Interviewer: The target is an Asp23/Gls24 family envelope stress response protein from Chloroflexota. How does an antibody cover a site where oily helix surfaces lie among charged side chains and polar loops?

The target sequence: MKAAAPPPGRIQIAPAAIAKIAAHSARLSYGIVGMAAKDTADMLAGALTPDAHKGVHIRINADETVTIDIYVILEHGTNIQAVARSAANTVRHHVQLATGLTVQQVNVLVRGLRMASGK

The starting antibody Fv: VH: EVQLVESGAEVKKPGSSVKVSCKASGDSALVHPISWVRQAPGQGLEWMGGIIPLIDLTNYAQKFQGRVTITADESTSTAYMELSSLRSEDTAVYYCAREDMETSSSGRPSFGLDVWGQGTTVTVSS VL: QSALTQPASVSGSLGQSVTISCTGSSSHPIGDLSVSWYQQHPGKAPNLMIYDSTRLSGVSNRFSGSKSGNTASLTISGLQAEDEADYYCSSVGSRFKWVFGGGTKLTVL

The two are predicted to dock like this:
């Protein structure tokens, strides 16, 4: 619900648009080599529709802040905790920048490790 | 390093349209909002509207609603502003500008237009 | 009528300090909004100087921004000749709507 501060006409941003920004931003992070489905049900749902946002789940909280879960595949040999923290910060930054929404939390869940292509 | 490069100057007749391009460089160009700001001779800065290129989300100043169309081409990292039904009052320099934010240690964001194109002069004469 | 009020002009002597104000209206208050400051030399594009009170990288520490209530202020200390320019404040309320002040011409005497 709008707070008294926002002016009339505030644009509602769909979770799909937020997910597109988050997925794009996560792939900009050093050490992330891919996005992964959360589980088999999520993988099957993605296979039935075109989905550029695999592994990104958006929740709009009651106070209109956003919680973002991203499921990632990291480059083998990286510091997993540092890469995850950096990715969370990058995703938070770009989502807040692009949408103006407050991101309450970004959860980065590592689903696997992979050798980076061409390295 | 991010740069915004605009298309060249234009001379137009009243009633016609103009389309100005703004090519962005940089690894995150698509996620930054791009704004269009104009400045008539001897006048101040006037915000016209903006776009988030990655999701094609636009917003326009009420004054220009119905005459301005802002678009983006993801493949070329280029934003466009088209202004129709031109009048002599539309003679101005047209800037594109990139929005960025700074987050303080308290998490409070501050916003600014941190990169500007060089400006495109549009002259509307009868 | 601009929603952000700036003085049309201010002046100061070399080495002195000046302050340029930017005041919201009752219908467009800026206390809870982000305010940014831009410098524009003749014939050039505007240049972002300040996000609220944070200087953009490369901006001299002679420039500082502050806000109290409904008024934001840009203070330029140790005035130099190259500081002579037009200065604009801007606020952004909803994420996509920018409003600019009318601009202030700074003359260095």
């Amino acid at each position: 619900m709008k707070a008294a501060a926002p002016p009339p006409g505030r644009i509602q941003i769909a979770p799909a648009a937020i997910a597109k920004i988050a997925a794009h931003s996560a792939r900009l992070s050093y050490g992330i080599v891919g996005m992964a489905a959360k589980d088999t049900a999520d993988m099957l749902a993605g296979a039935l529709t075109p989905d550029a946002h695999k592994g990104v789940h958006i929740r709009i909280n009651a106070d209109e802040t956003v919680t973002i879960d991203i499921y990632v595949i990291l480059e083998h040999g990286t510091n997993i905790q540092a890469v995850a923290r950096s990715a969370a910060n990058t995703v938070r930054h770009h989502v807040q920048l692009a949408t103006g929404l407050t991101v309450q939390q970004v959860n980065v869940l590592v689903r696997g490790l992979r050798m980076a292509s061409g390295k | 390093e991010v740069q915004l490069v605009e298309s060249g100057a234009e001379v137009k007749k009243p009633g016609s349209s103009v389309k100005v391009s703004c090519k962005a460089s940089g690894d995150s160009a698509l996620v930054h909002p791009i704004s269009w700001v104009r400045q008539a001779p001897g006048q101040g800065l006037e915000w016209m509207g903006g776009i988030i290129p990655l999701i094609d989300l636009t917003n326009y100043a009420q004054k220009f609603q119905g005459r301005v169309t802002i678009t983006a081409d993801e493949s070329t990292s280029t934003a466009y502003m088209e202004l129709s039904s031109l009048r002599s009052e539309d003679t101005a320099v047209y800037y594109c500008a990139r929005e960025d934010m700074e987050t303080s240690s308290s998490g409070r964001p501050s916003f600014g237009l941190d990169v500007w194109g060089q400006g495109t002069t549009v002259t509307v004469s009868s | 009528q601009s929603a952000l009020t700036q003085p049309a002009s201010v002046s100061g002597s070399l080495g002195q300090s000046v302050t340029i104000s930017c005041t919201g209206s009752s219908s467009h208050p800026i206390g809870d909004l982000s305010v940014s400051w831009y410098q524009q030399h003749p014939g050039k594009a505007p240049n972002l100087m300040i996000y609220d009170s944070t200087r953009l990288s490369g901006v001299s520490n002679r420039f500082s921004g502050s806000k109290s209530g409904n008024t934001a202020s840009l203070t330029i200390s140790g005035l130099q000749a190259e500081d002579e320019a037009d200065y604009y404040c801007s606020s952004v309320g909803s994420r996509f709507k920018w409003v600019f002040g009318g601009g202030t011409k700074l003359t260095v005497l």

Designer: It begins with CDR-H2 against target residues I11, I13, A17, K20 and I21, while CDR-H1 and CDR-H3 meet the helix around L97. Antibody residues carry H: or L:, numbered sequentially along each chain, and target residues have no prefix. All structures and outcomes here are computed predictions, so real binding may differ.

Interviewer: What does the first trial, H:L57Y/H:N59R, do?

Designer: The modelled interaction gets much weaker. In CDR-H2, H:L57 rests on I11 and I13, and H:N59 on I11. Larger side chains may crowd that loop, but the variant has no reliable placement to show it.

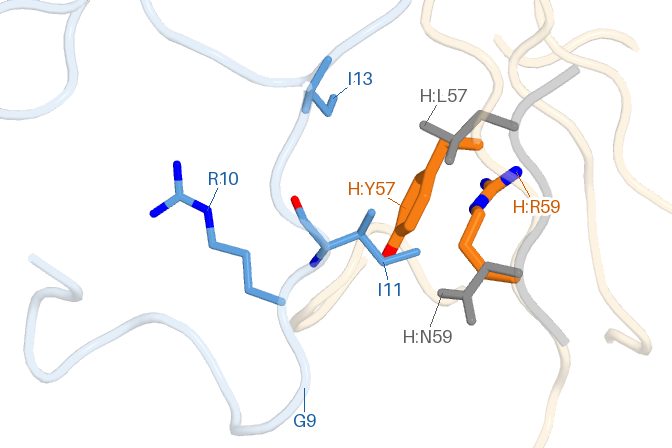
H:L57Y/H:N59R is overlaid near I11 and I13, with old side chains gray, new ones orange and target residues blue. Dashes in these pictures mark polar contacts in a single prediction; the text follows the consensus of the predictions, so the two can differ.

Interviewer: And H:D27W/H:I55W?

Designer: It is far less likely to bind, by the model. H:D27 only grazes L28, whereas H:I55 fits against A17, K20 and I21. No convincing complex forms. Tryptophan may be too bulky for the latter spot, though either replacement could be responsible.

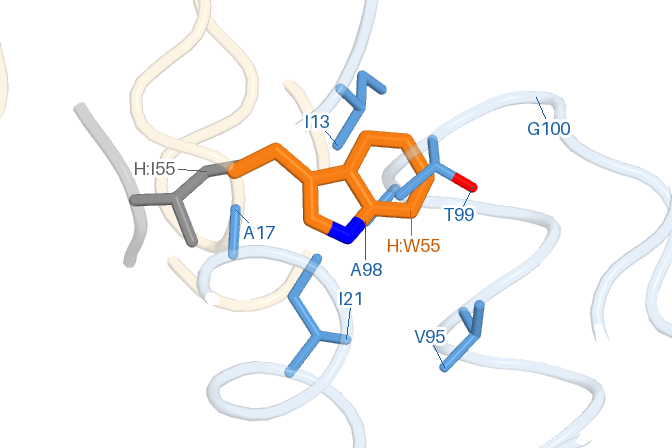
H:I55W is superimposed beside A17, I21 and A98.

Interviewer: What about L:R95N, in CDR-L3?

Designer: That is expected to enhance affinity, and it becomes the best design so far. The arginine brushes T99 and L101, while the asparagine brushes I11. Elsewhere, H:E99 gains a salt bridge to R10, and L:F96 settles against R10 and G100. Removing a positive charge plausibly lets R10 approach.

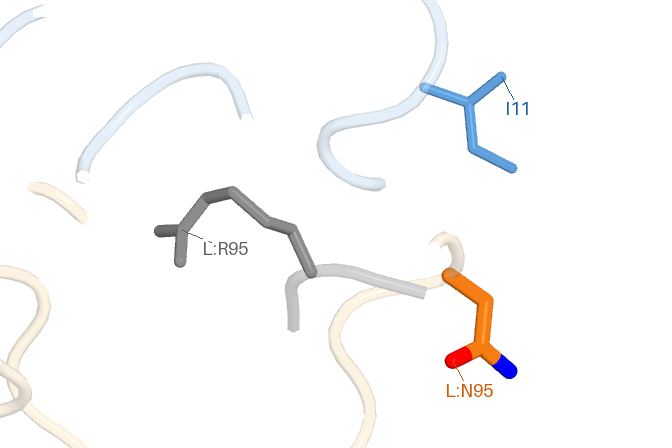
L:R95N is shown with I11.

Interviewer: With that carried forward, how does H:L57Y fare alone?

Designer: Predicted affinity drops sharply. The leucine lies against I13, and the tyrosine variant cannot be placed with confidence. This loop seems to suit a compact aliphatic side chain better than a long, polar-tipped ring.

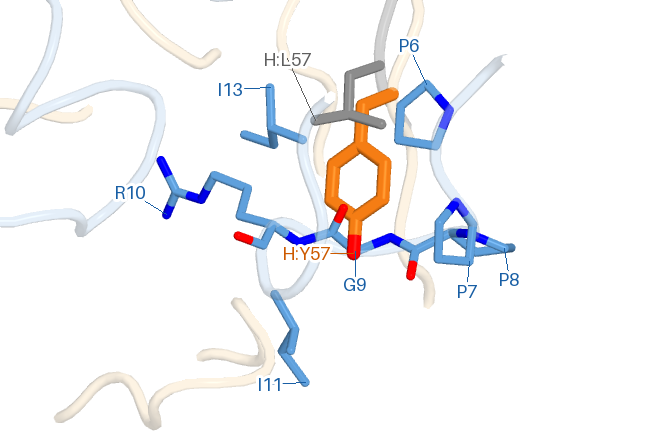
H:L57Y is overlaid near R10, I11 and I13.

Interviewer: What happens with H:H32S/L:N95F?

Designer: The model makes binding much less likely. H:H32 in CDR-H1 leans on L97, and L:N95 hardly reaches I11. Serine may give up packing, or phenylalanine may crowd the loop, but with both changed and no dependable structure, the cause stays open.

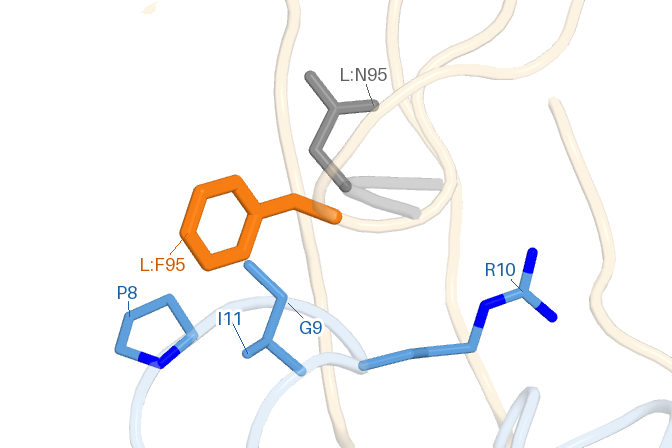
L:N95F is superimposed by G9, R10 and I11.

Interviewer: And H:P33Q, in CDR-H1?

Designer: It greatly weakens the modelled interaction. Proline sits against L97, and with glutamine the docking becomes uncertain. Perhaps glutamine surrenders the ring's packing and rigidity without supplying a useful contact in return.

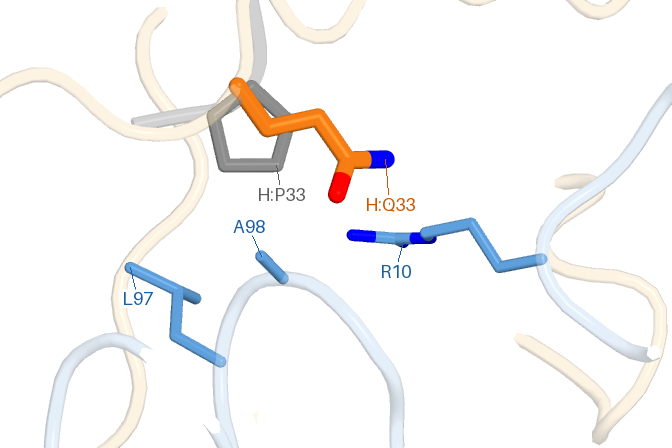
H:P33Q is overlaid beside L97 and A98.

Interviewer: Next door, what does H:H32I do?

Designer: A large loss of affinity is expected. Histidine's contact with L97 gives way to no clear binding arrangement. Although isoleucine is more hydrophobic, its branched shape may fit poorly where a flat ring lies.

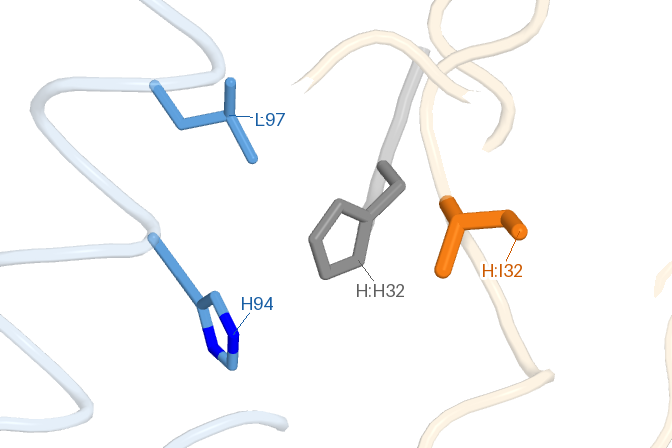
H:H32I is superimposed near H94 and L97.

Interviewer: How about H:P109M/L:L56A?

Designer: The modelled interaction gets stronger, and both are kept. The CDR-H3 proline has no lasting target contact, but methionine reaches Q96, G100 and L101. L:F96 also trades G100 for I11. Position L:56, in CDR-L2, makes no steady contact either way, so methionine's reach is the likelier explanation, though the trial does not separate them.

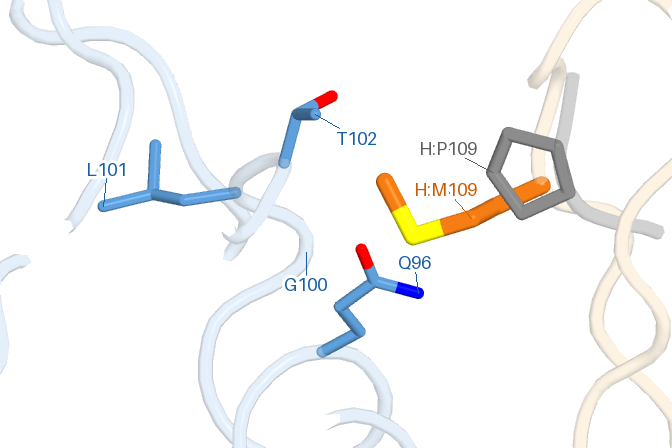
H:P109M appears with Q96, G100 and L101.

Interviewer: What comes of H:L30V/H:F111W?

Designer: By the model, it is far less likely to bind than the best design so far. H:L30 skims H24, and H:F111 in CDR-H3 lies against R10 and L97. The variant finds no trustworthy position. The larger ring could crowd its neighbours, or valine could disturb CDR-H1.

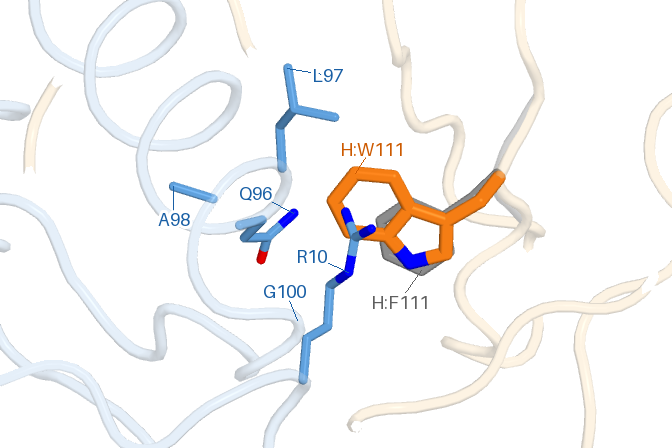
H:F111W is overlaid among R10, Q96 and L97.

Interviewer: And H:P33R/H:E99Q?

Designer: This pair is expected to enhance affinity and is carried forward. Arginine exchanges proline's packing against L97 for a hydrogen bond to the A98 backbone. Glutamine loses the R10 salt bridge but stays against L97 and hydrogen-bonds to its backbone. L:F96 moves from R10 to T99 and G100, while L:S94 meets R10. Carbonyls near a helix end often have room for donors, which may explain the gain. Arginine might reach where the earlier glutamine at H:33 cannot, or it might depend on its partner replacement.

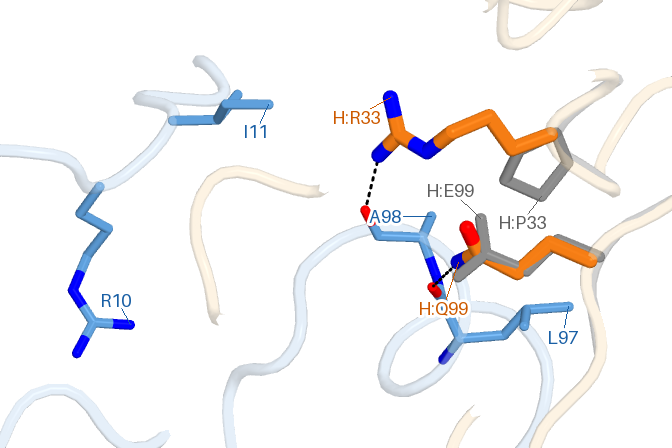
H:P33R/H:E99Q is shown with R10, L97 and A98.

Interviewer: What does H:M109L/L:F96L give?

Designer: A much weaker modelled interaction. Leucine at H:109 still meets Q96 and G100, but leucine at L:96 retains only I11, losing A98, T99 and G100. The hydrogen bond from H:D100 to H93 and the contact between L:S94 and R10 also disappear. Losing the broad aromatic face looks the more probable cause, though it is not isolated.

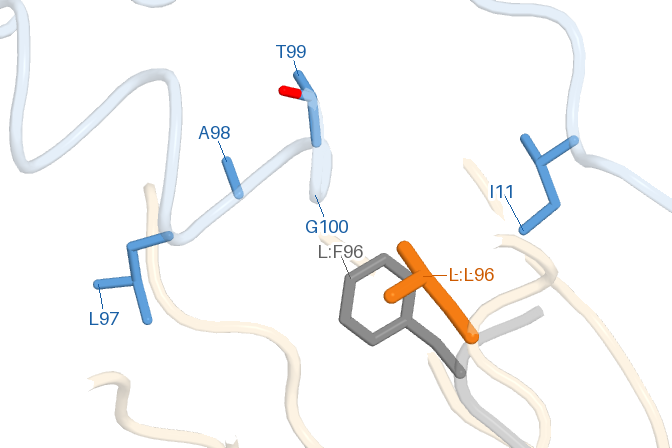
L:F96L appears beside I11, A98, T99 and G100.

Interviewer: Back in CDR-H2, what about H:L54Q?

Designer: It is expected to reduce affinity greatly. Leucine nestles against K20, I21 and H24, with a backbone hydrogen bond to K20. The glutamine variant has no reliable placement, perhaps because burying an amide there costs too much hydration.

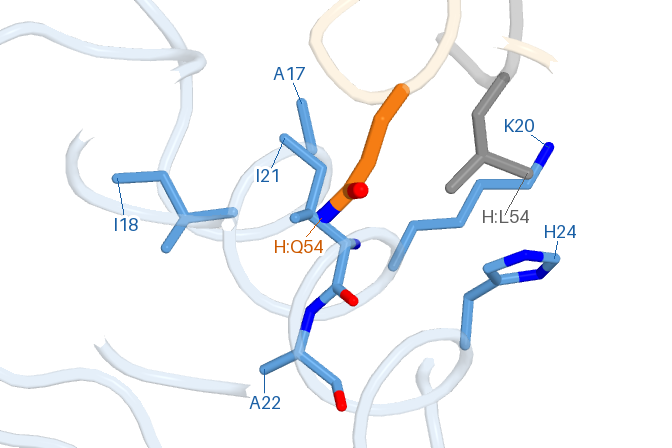
H:L54Q is superimposed near K20, I21 and H24.

Interviewer: How does H:S28Y/H:F111L do?

Designer: It is less likely to bind, by the model. Serine scarcely reaches L28 and H94, whereas tyrosine covers both, along with S25 and T90. H:V31 picks up I21, and H:H32 picks up H94. However, leucine at H:111 nearly loses L97, which may outweigh those additions.

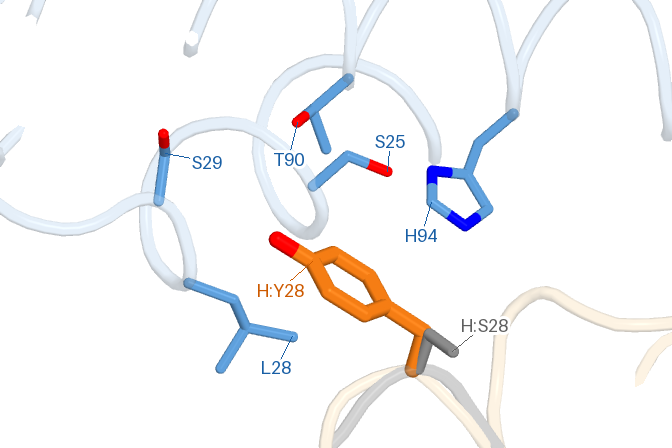
H:S28Y is shown with S25, L28, T90 and H94.

Interviewer: And H:L54Q/L:N95M?

Designer: The modelled interaction weakens greatly. L:N95 only grazes G9 and I11, and no credible complex shows what methionine does there. Replacing the leucine against K20, I21 and H24 is already damaging alone, and methionine does not rescue it.

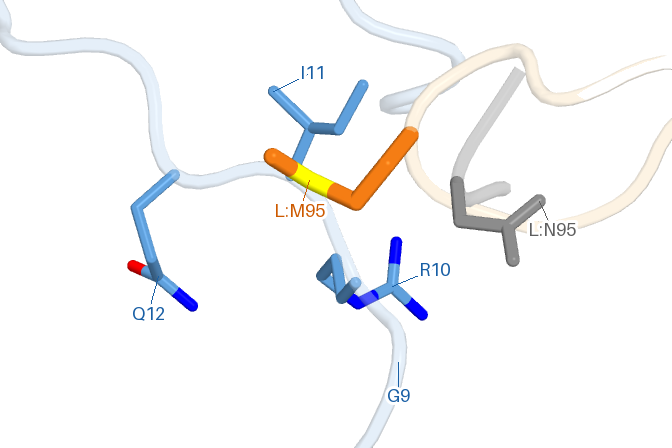
L:N95M is overlaid near G9, R10 and I11.

Interviewer: Which design is best overall?

Designer: The one carrying H:P33R/H:E99Q/H:P109M and L:L56A/L:R95N. It has a confidently predicted interface and, by the model, is far more likely to bind than the start.

Its sequence: VH: EVQLVESGAEVKKPGSSVKVSCKASGDSALVHRISWVRQAPGQGLEWMGGIIPLIDLTNYAQKFQGRVTITADESTSTAYMELSSLRSEDTAVYYCARQDMETSSSGRMSFGLDVWGQGTTVTVSS VL: QSALTQPASVSGSLGQSVTISCTGSSSHPIGDLSVSWYQQHPGKAPNLMIYDSTRASGVSNRFSGSKSGNTASLTISGLQAEDEADYYCSSVGSNFKWVFGGGTKLTVL

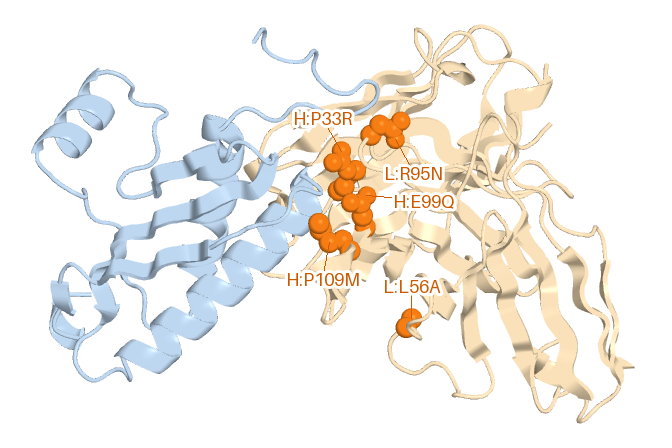
The whole complex shows the target in pale blue and the antibody in pale orange, with side chains that differ from the start as orange spheres.

Interviewer: What does this target want from a binder?

Designer: The predictions favor aliphatic side chains at H:54 and H:55 against the K20 and I21 helix, and at H:57 against I11 and I13. Around L97 through G100, they favor histidine at H:32, phenylalanine at H:111 and L:96, and a long hydrophobic side chain at H:109. Arginine at H:33 with glutamine at H:99 supplies hydrogen bonds to the target backbone, and asparagine is preferred to arginine at L:95. Several of these preferences rest on paired replacements. The predictions argue against bulky aromatics in CDR-H2, glutamine at H:54, and shrinking the central rings, even when new contacts appear elsewhere.